The target was a TRCF domain-containing protein from Enterobacteriaceae, and the sequence used may represent a single domain of it.

Target sequence: DELNDLRTELVDRFGTLPDAGRFLLASATIRLEAEKLGIKRIEAHEQGGFIEFGEKHKVSPNFLISLLQNQPKTFRLDGPVRLKFVHDLSERVTRIEFIKQLLRDCADNLLEA

The starting design was a 76-residue minibinder: MDKEERKEFARLLAKVAKILLGGPGRVNLGDEPISLKDAIREELLWLAEEVFKDEDDVDVDEYVELVFKYAEEELQ

Predicted complex (target, then binder):
Amino acid sequence: DELNDLRTELVDRFGTLPDAGRFLLASATIRLEAEKLGIKRIEAHEQGGFIEFGEKHKVSPNFLISLLQNQPKTFRLDGPVRLKFVHDLSERVTRIEFIKQLLRDCADNLLEA
Amino acid sequence: MDKEERKEFARLLAKVAKILLGGPGRVNLGDEPISLKDAIREELLWLAEEVFKDEDDVDVDEYVELVFKYAEEELQ
């Protein structure tokens, strides 16, 4: 899609991007994947953050409950639409991979159409 | 990178910034909970400082504002 074309053109024309560029592209990828899942907002900073779900999000409630039950020190609810997480995300690569993995797990546990 | 390449690079970065700023979804992965636009600005500054570290004739603050200028041209 458009982001993959942009990534390819940037690397083809200007070479391997420094970490800041790879972080910027990763953030854009996360934004687009979140949109596909109906996730309205993601914030992640050094010690944690949250995912805010939209009204018609596609992530299975059973999966979300399992996160809360199986990883209660990491995940908890923050009101009716936010999944709060607490983790050491002080390193940017760790932060990106944490969010990517969480979204991948969400995508593997969708509501049936 | 010559001056024309710098502009072309800025236009590509503007398209990425437009993706981050557009639409209903918001993703902020910065080091602290600041506005999304300010978070993107900090990331672009970090990028420009690395890319142009050996190019003394580039004002990175002005370069980042050029990226936002290009991104805003697409949001009209």
């Amino acid at each position: 899609d458009e982001l993959n074309d942009l990534r390819t053109e940037l690397v083809d024309r200007f070479g391997t991007l420094p970490d800041a560029g790879r972080f910027l592209l990763a953030s854009a990828t996360i934004r687009l994947e979140a949109e596909k899942l109906g996730i309205k907002r993601i914030e992640a900073h050094e010690q944690g953050g949250f995912i805010e779900f939209g009204e018609k999000h596609k992530v299975s409630p059973n999966f979300l409950i399992s996160l809360l039950q199986n990883q209660p020190k990491t995940f908890r609810l923050d009101g009716p639409v936010r999944l709060k997480f607490v983790h050491d995300l002080s390193e940017r690569v760790t932060r990106i991979e944490f969010i990517k993995q969480l979204l991948r797990d969400c995508a593997d546990n969708l509501l049936e159409a | 990178m010559d001056k024309e390449e710098r502009k072309e690079f800025a236009r590509l970065l503007a398209k990425v910034a437009k993706i981050l700023l557009g639409g209903p979804g918001r993703v902020n992965l910065g080091d602290e909970p600041i506005s999304l636009k300010d978070a993107i600005r900090e990331e672009l500054l970090w990028l420009a400082e690395e890319v142009f570290k050996d190019e003394d004739d580039v004002d990175v603050d002005e370069y980042v504002e050029l990226v936002f200028k290009y991104a805003e041209e697409e949001l009209q």

The site combined a largely nonpolar helical surface, including target L6, L10, F14, F23 and L24, with an exposed strand running from K40 to H45 and the nearby arginines R92 and R95. The binder laid two helices against that surface and paired a short strand with the target's. No binder was made or assayed; all structures and binding effects here were computed. Each mutant was compared with the template, meaning the best design up to that point.

The first mutant changed L to F at position 12, in the binder's first helix, where leucine rested against target E9, L10 and F14. It was a far poorer predicted binder. No reliable bound arrangement emerged, so its contacts could not be read. The rigid ring may have been too bulky for the space that leucine filled.

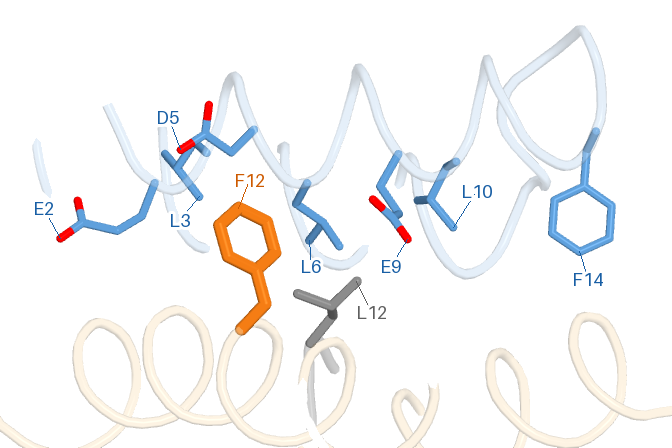
L to F at position 12 near target E9, L10 and F14, with the old side chain gray, the new one orange and target residues blue. Here and below, any dashes link polar atoms that lie close in one sampled model; the description keeps to bonds found in a majority of the models.

Further along that helix, L to T at position 20 replaced a side chain lying on target L24, S27 and A28. This mutant was inferior by the score. Threonine touched target R31 instead, and binder L29 lost contact with target A44. A shorter, partly polar side chain probably covered this patch less well.

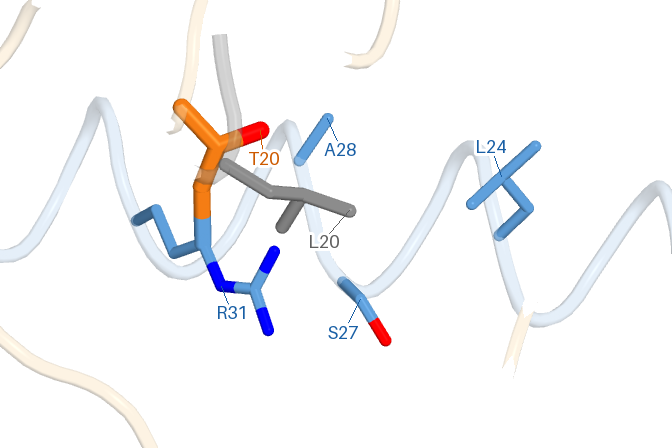
L to T at position 20, with target L24, S27, A28 and R31.

In the second helix, E to I at position 43 removed a glutamate that formed a salt bridge with target R92. The result was a far better predicted binder and became the template. Isoleucine settled against target F23 and L24, while binder L29 also reached F23 and binder W46 reached R92. Burying these nonpolar target side chains was apparently worth more than the ion pair, for which water would compete.

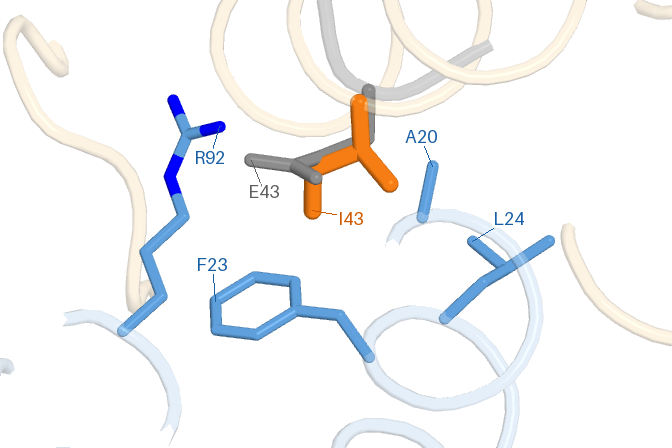
E to I at position 43, with target A20, F23, L24 and R92.

The substitution N to I at position 28 lay in the binder's strand. Asparagine made backbone hydrogen bonds with target I42 and A44 and leaned on target E43 and H45. Predicted binding was about the same, and the template was kept. Isoleucine preserved the backbone bonds and the E43 contact but not the one with H45. Strand pairing uses main-chain atoms, which may explain the tolerance.

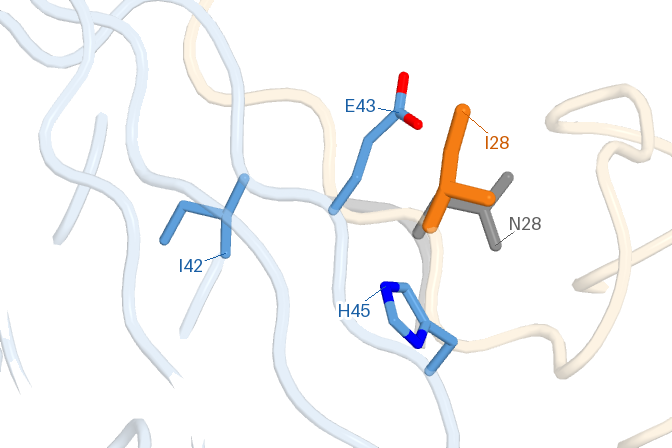
N to I at position 28, with target I42, E43 and H45.

W to D at position 46 took from the second helix a large ring that touched target D19, A20, F23 and R92. The mutant was level with the template by the score and was not adopted. Aspartate gave up that packing and formed a salt bridge with R92, while binder I43 gained target A20. These gains may have offset the missing ring.

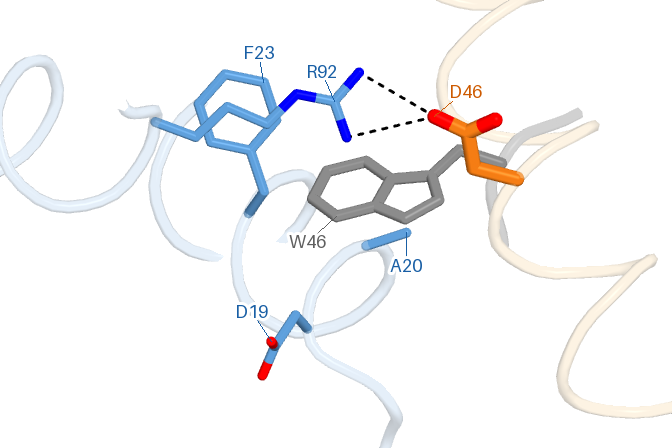
W to D at position 46, with target D19, A20, F23 and R92.

L to F at position 12 was then tried on the template carrying I43, where leucine still contacted target E9, L10 and F14. Once more the mutant was far inferior by the score. It again had no dependable placement on the target, suggesting that the improved second helix could not make up for a poor fit here.

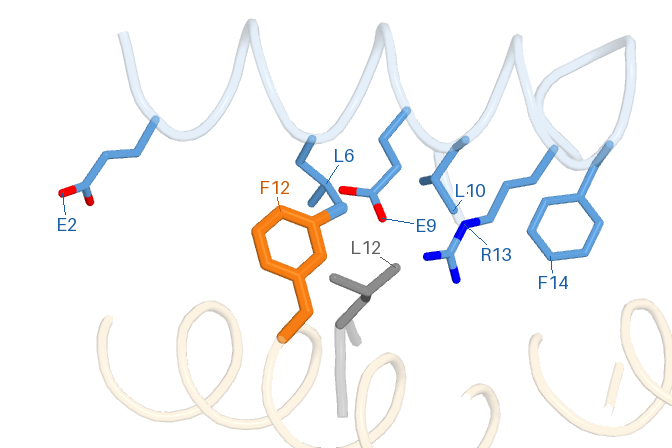
L to F at position 12 in the I43 template, with target L6, E9, L10 and F14 among the residues drawn.

V to I at position 16 added one carbon to a first-helix side chain seated on target L24 and L25. Predicted binding was essentially unchanged, and valine stayed. Isoleucine touched the same two leucines, although binder I19 lost target L3. The extra carbon seemed to fit without adding useful contact.

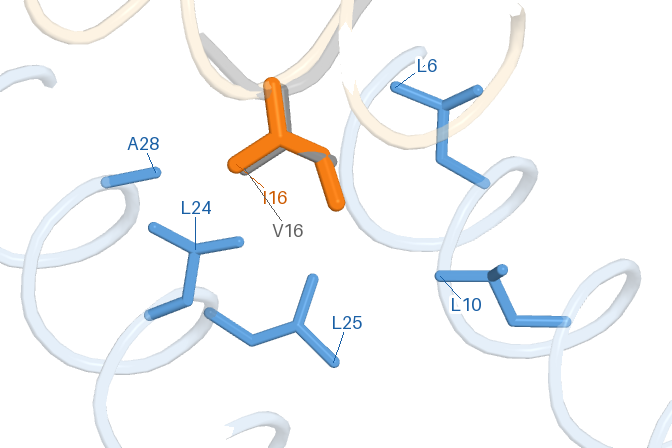
V to I at position 16, with target L6, L10, L24, L25 and A28.

Back in the strand, N to Q at position 28 lengthened the residue that paired with target I42 and A44 and touched target E43 and H45. This was a poorer predicted binder. The backbone bonds survived, but both packing contacts disappeared, as did those of binder P24 with target R31 and E35. Unlike isoleucine, flexible glutamine did not hold on to E43, and it may have supported the strand less well.

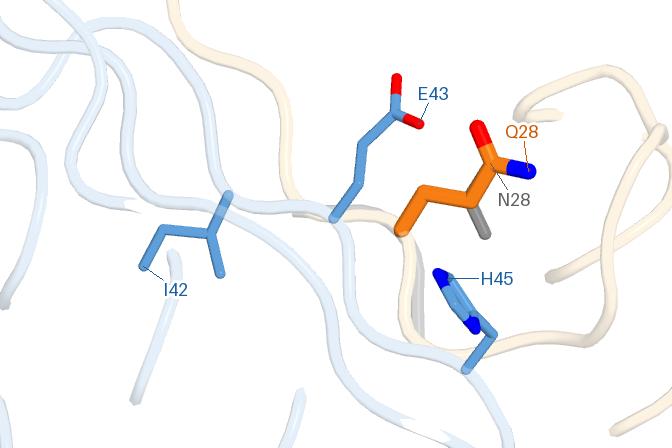
N to Q at position 28, with target I42, E43 and H45.

F to I at position 9 replaced a first-helix ring that lay against target L10 and F14. By the score, the mutant was far inferior. Isoleucine kept F14 but exchanged L10 for target R13, and the binder's loop at P24 and G25 rearranged its hydrogen bonds. The smaller branched side chain probably could not fill the ring's place, shifting how the binder sat.

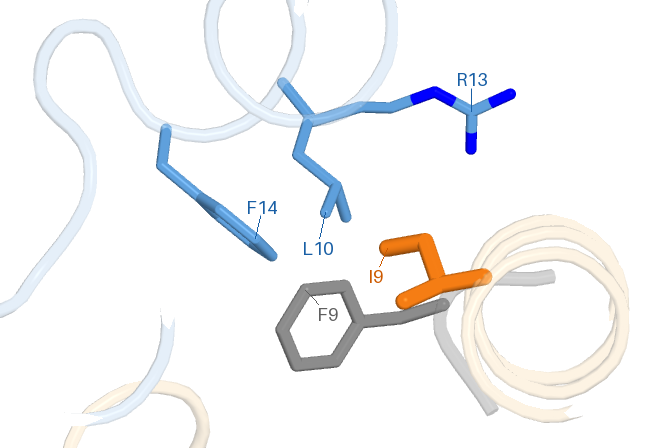
F to I at position 9, with target L10, R13 and F14.

L to N at position 12 put an amide in place of the leucine touching target E9, L10 and F14. It gave a far poorer predicted binder. Asparagine hydrogen-bonded to E9 but lost the packing, and the salt bridge from binder E8 to target R13 broke. Together with the phenylalanine results, this suggested that the position needed both nonpolar character and a size close to leucine's.

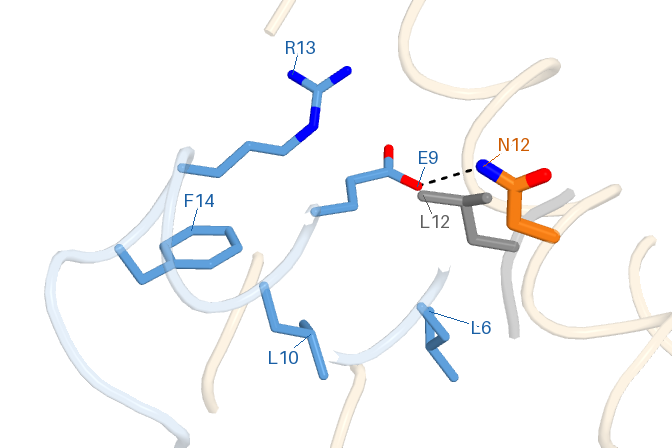
L to N at position 12, with target L6, E9, L10, R13 and F14.

F to Y at position 9 added a hydroxyl to the ring contacting target L10 and F14. The score hardly moved, and phenylalanine was retained. Tyrosine held both contacts, though binder L47 lost target P18 and G21. Set beside the isoleucine mutant, this pointed to the aromatic ring as the useful feature.

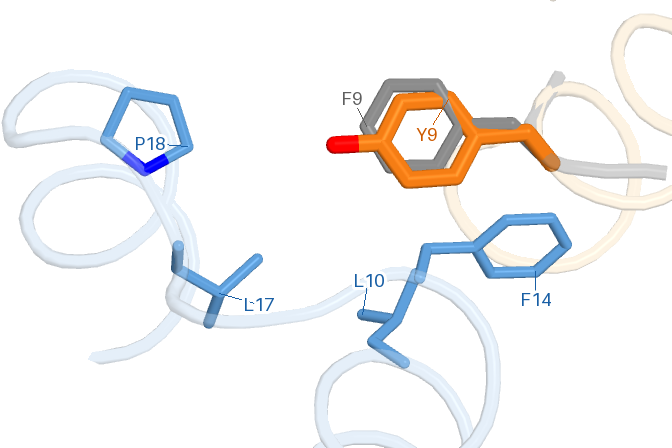
F to Y at position 9, with target L10, F14, L17 and P18.

E to Q at position 42 neutralized a second-helix residue that had no persistent contact with the target. The mutant was a comparable predicted binder and was set aside. Glutamine made no lasting contact either, so this charge probably mattered little to the interface.

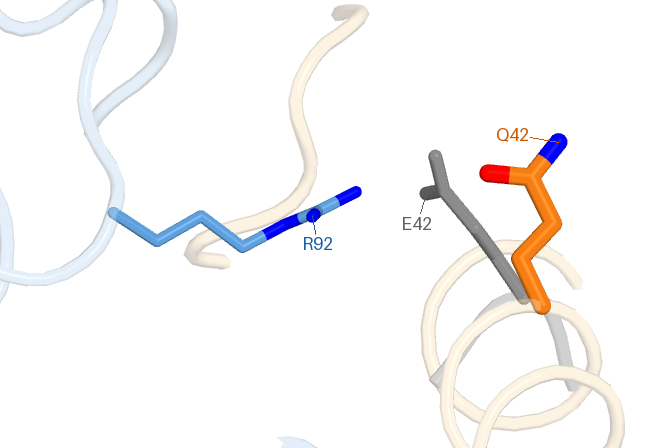
E to Q at position 42, with target R92.

Two turns along the same helix, E to I at position 50 replaced a glutamate resting on target P18. This mutant was far inferior by the score. Isoleucine still touched P18, and the contacts did not explain the drop. The exchange that had helped at position 43 therefore did not transfer to this site.

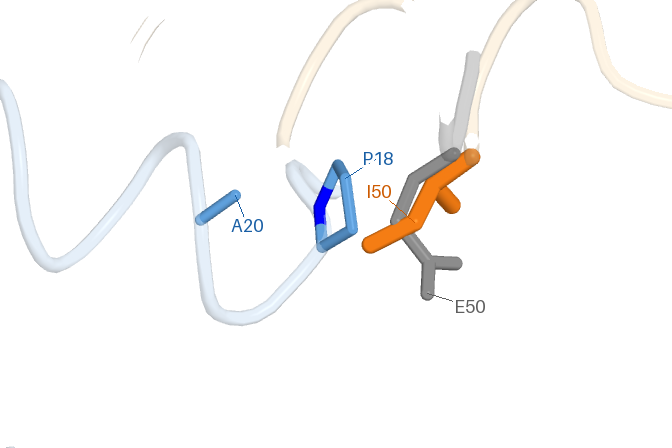
E to I at position 50, with target P18 and A20.

G to A at position 30 added a methyl group in the loop after the binder's strand, where the glycine backbone hydrogen-bonded to target H45. The mutant was a better predicted binder and became the template, now carrying I43 and A30. The H45 bond remained, and the only addition was a normally unfavorable approach of binder E32 to target E46. The contacts thus did not account for the gain, though alanine may have steadied the loop by restricting its backbone.

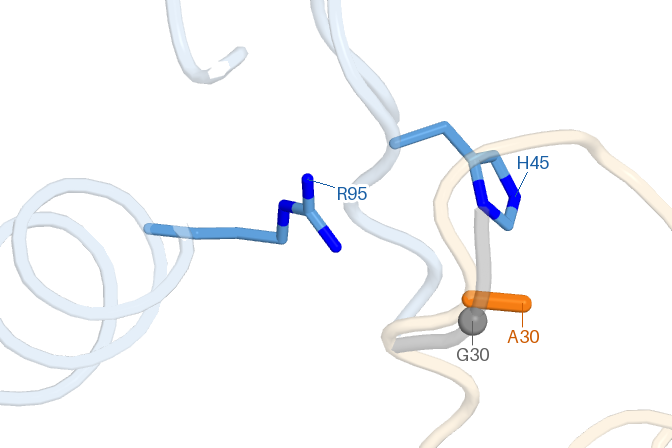
G to A at position 30, with target H45 and R95.

A to V at position 17 enlarged a first-helix residue with no regular target partner. The mutant and template were about equal by the score, so alanine remained. Valine also stayed clear of the target, which probably left its added bulk with little to contribute.

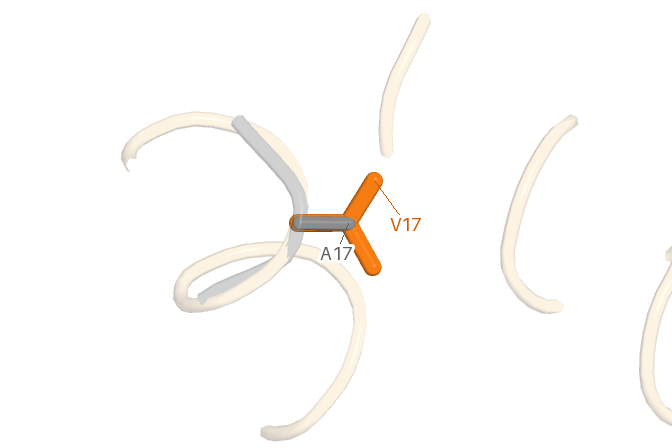
A to V at position 17, with no target residue near enough to be drawn.

K to P at position 53 altered the loop after the second helix, where lysine had no sustained contact with the target. It produced a far poorer predicted binder. Proline made no contact either, yet binder P24 lost target R31 and E35, and binder G25 lost its backbone bond to target I39. Proline restricts the backbone and lacks an amide hydrogen, so it may have distorted the fold and acted from a distance.

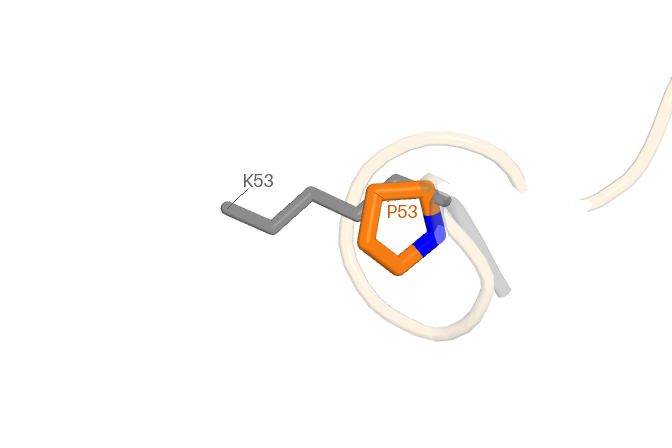
K to P at position 53, with no target residue within drawing range.

L to I at position 29 moved the branch point of a loop side chain that touched target F23, S27 and A44, while its backbone bonded to target R95. The mutant was inferior by the score. Isoleucine kept all these contacts and added target I96, so they offered no explanation. Branching next to the backbone may have strained the loop.

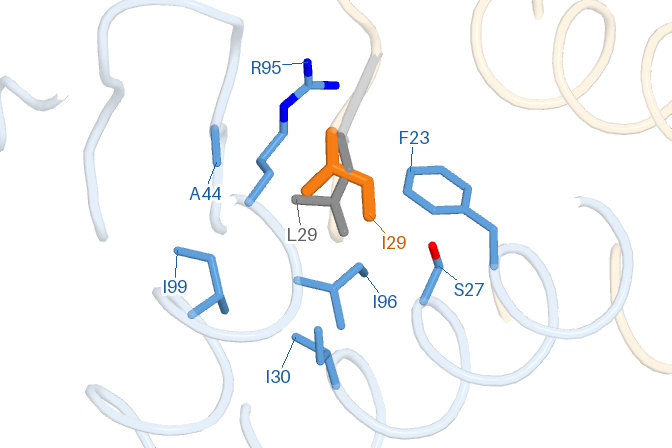
L to I at position 29, with target F23, S27, A44, R95 and I96 among the residues drawn.

R to K at position 26 exchanged one positive side chain for another in the strand, at a residue paired through its backbone with target K40 and I42. Predicted binding was much the same, and arginine was kept. Lysine made the same bonds, consistent with a role carried mainly by the backbone.

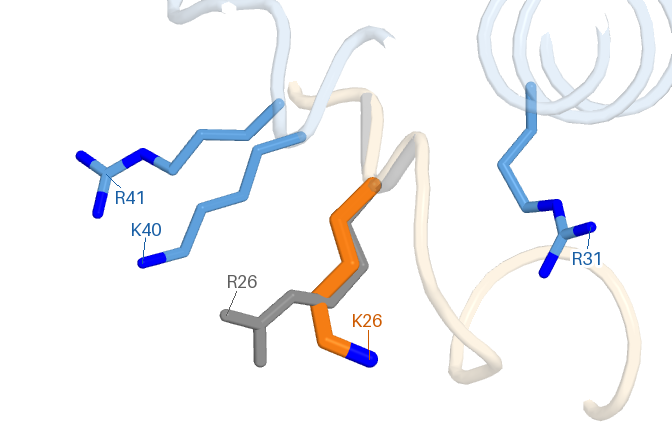
R to K at position 26, with target R31, K40 and R41.

The best design overall carried two substitutions, E to I at position 43 and G to A at position 30. It was a far better predicted binder than the starting design, and its interface was modelled with confidence.

Final sequence: MDKEERKEFARLLAKVAKILLGGPGRVNLADEPISLKDAIREILLWLAEEVFKDEDDVDVDEYVELVFKYAEEELQ

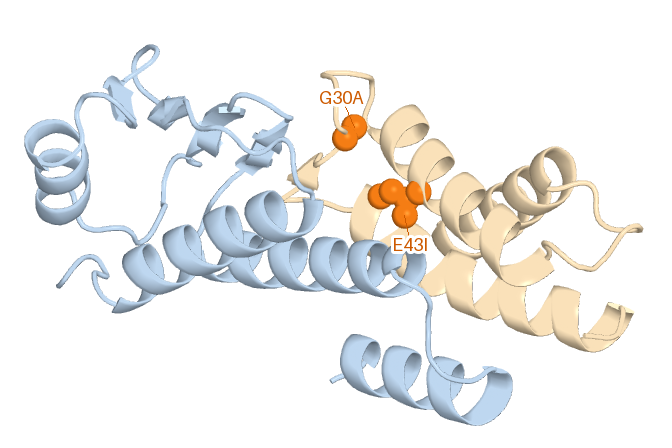
The final complex, with the target pale blue, the binder pale orange and the side chains that differ from the start as orange spheres.

For this target, the predictions favored well-fitted nonpolar side chains on the helical surface. In the binder's first helix, that meant an aromatic ring at position 9 against target L10 and F14, leucine at 12, valine or isoleucine at 16, and leucine at 20. In the second helix, isoleucine at 43 over target F23 and L24 was preferred to a salt bridge, whereas position 46 accepted either tryptophan or aspartate beside target R92. Backbone pairing from binder positions 26 and 28 to the target's strand persisted through every substitution tried there, and the following loop did best with leucine at 29 and alanine at 30.

The predictions disfavored phenylalanine or asparagine at binder position 12, threonine at 20, glutamine at 28, isoleucine at 9, 29 or 50, and proline at 53. They rewarded nonpolar bulk only at particular places, and neither an added contact nor distance from the interface made a substitution safe.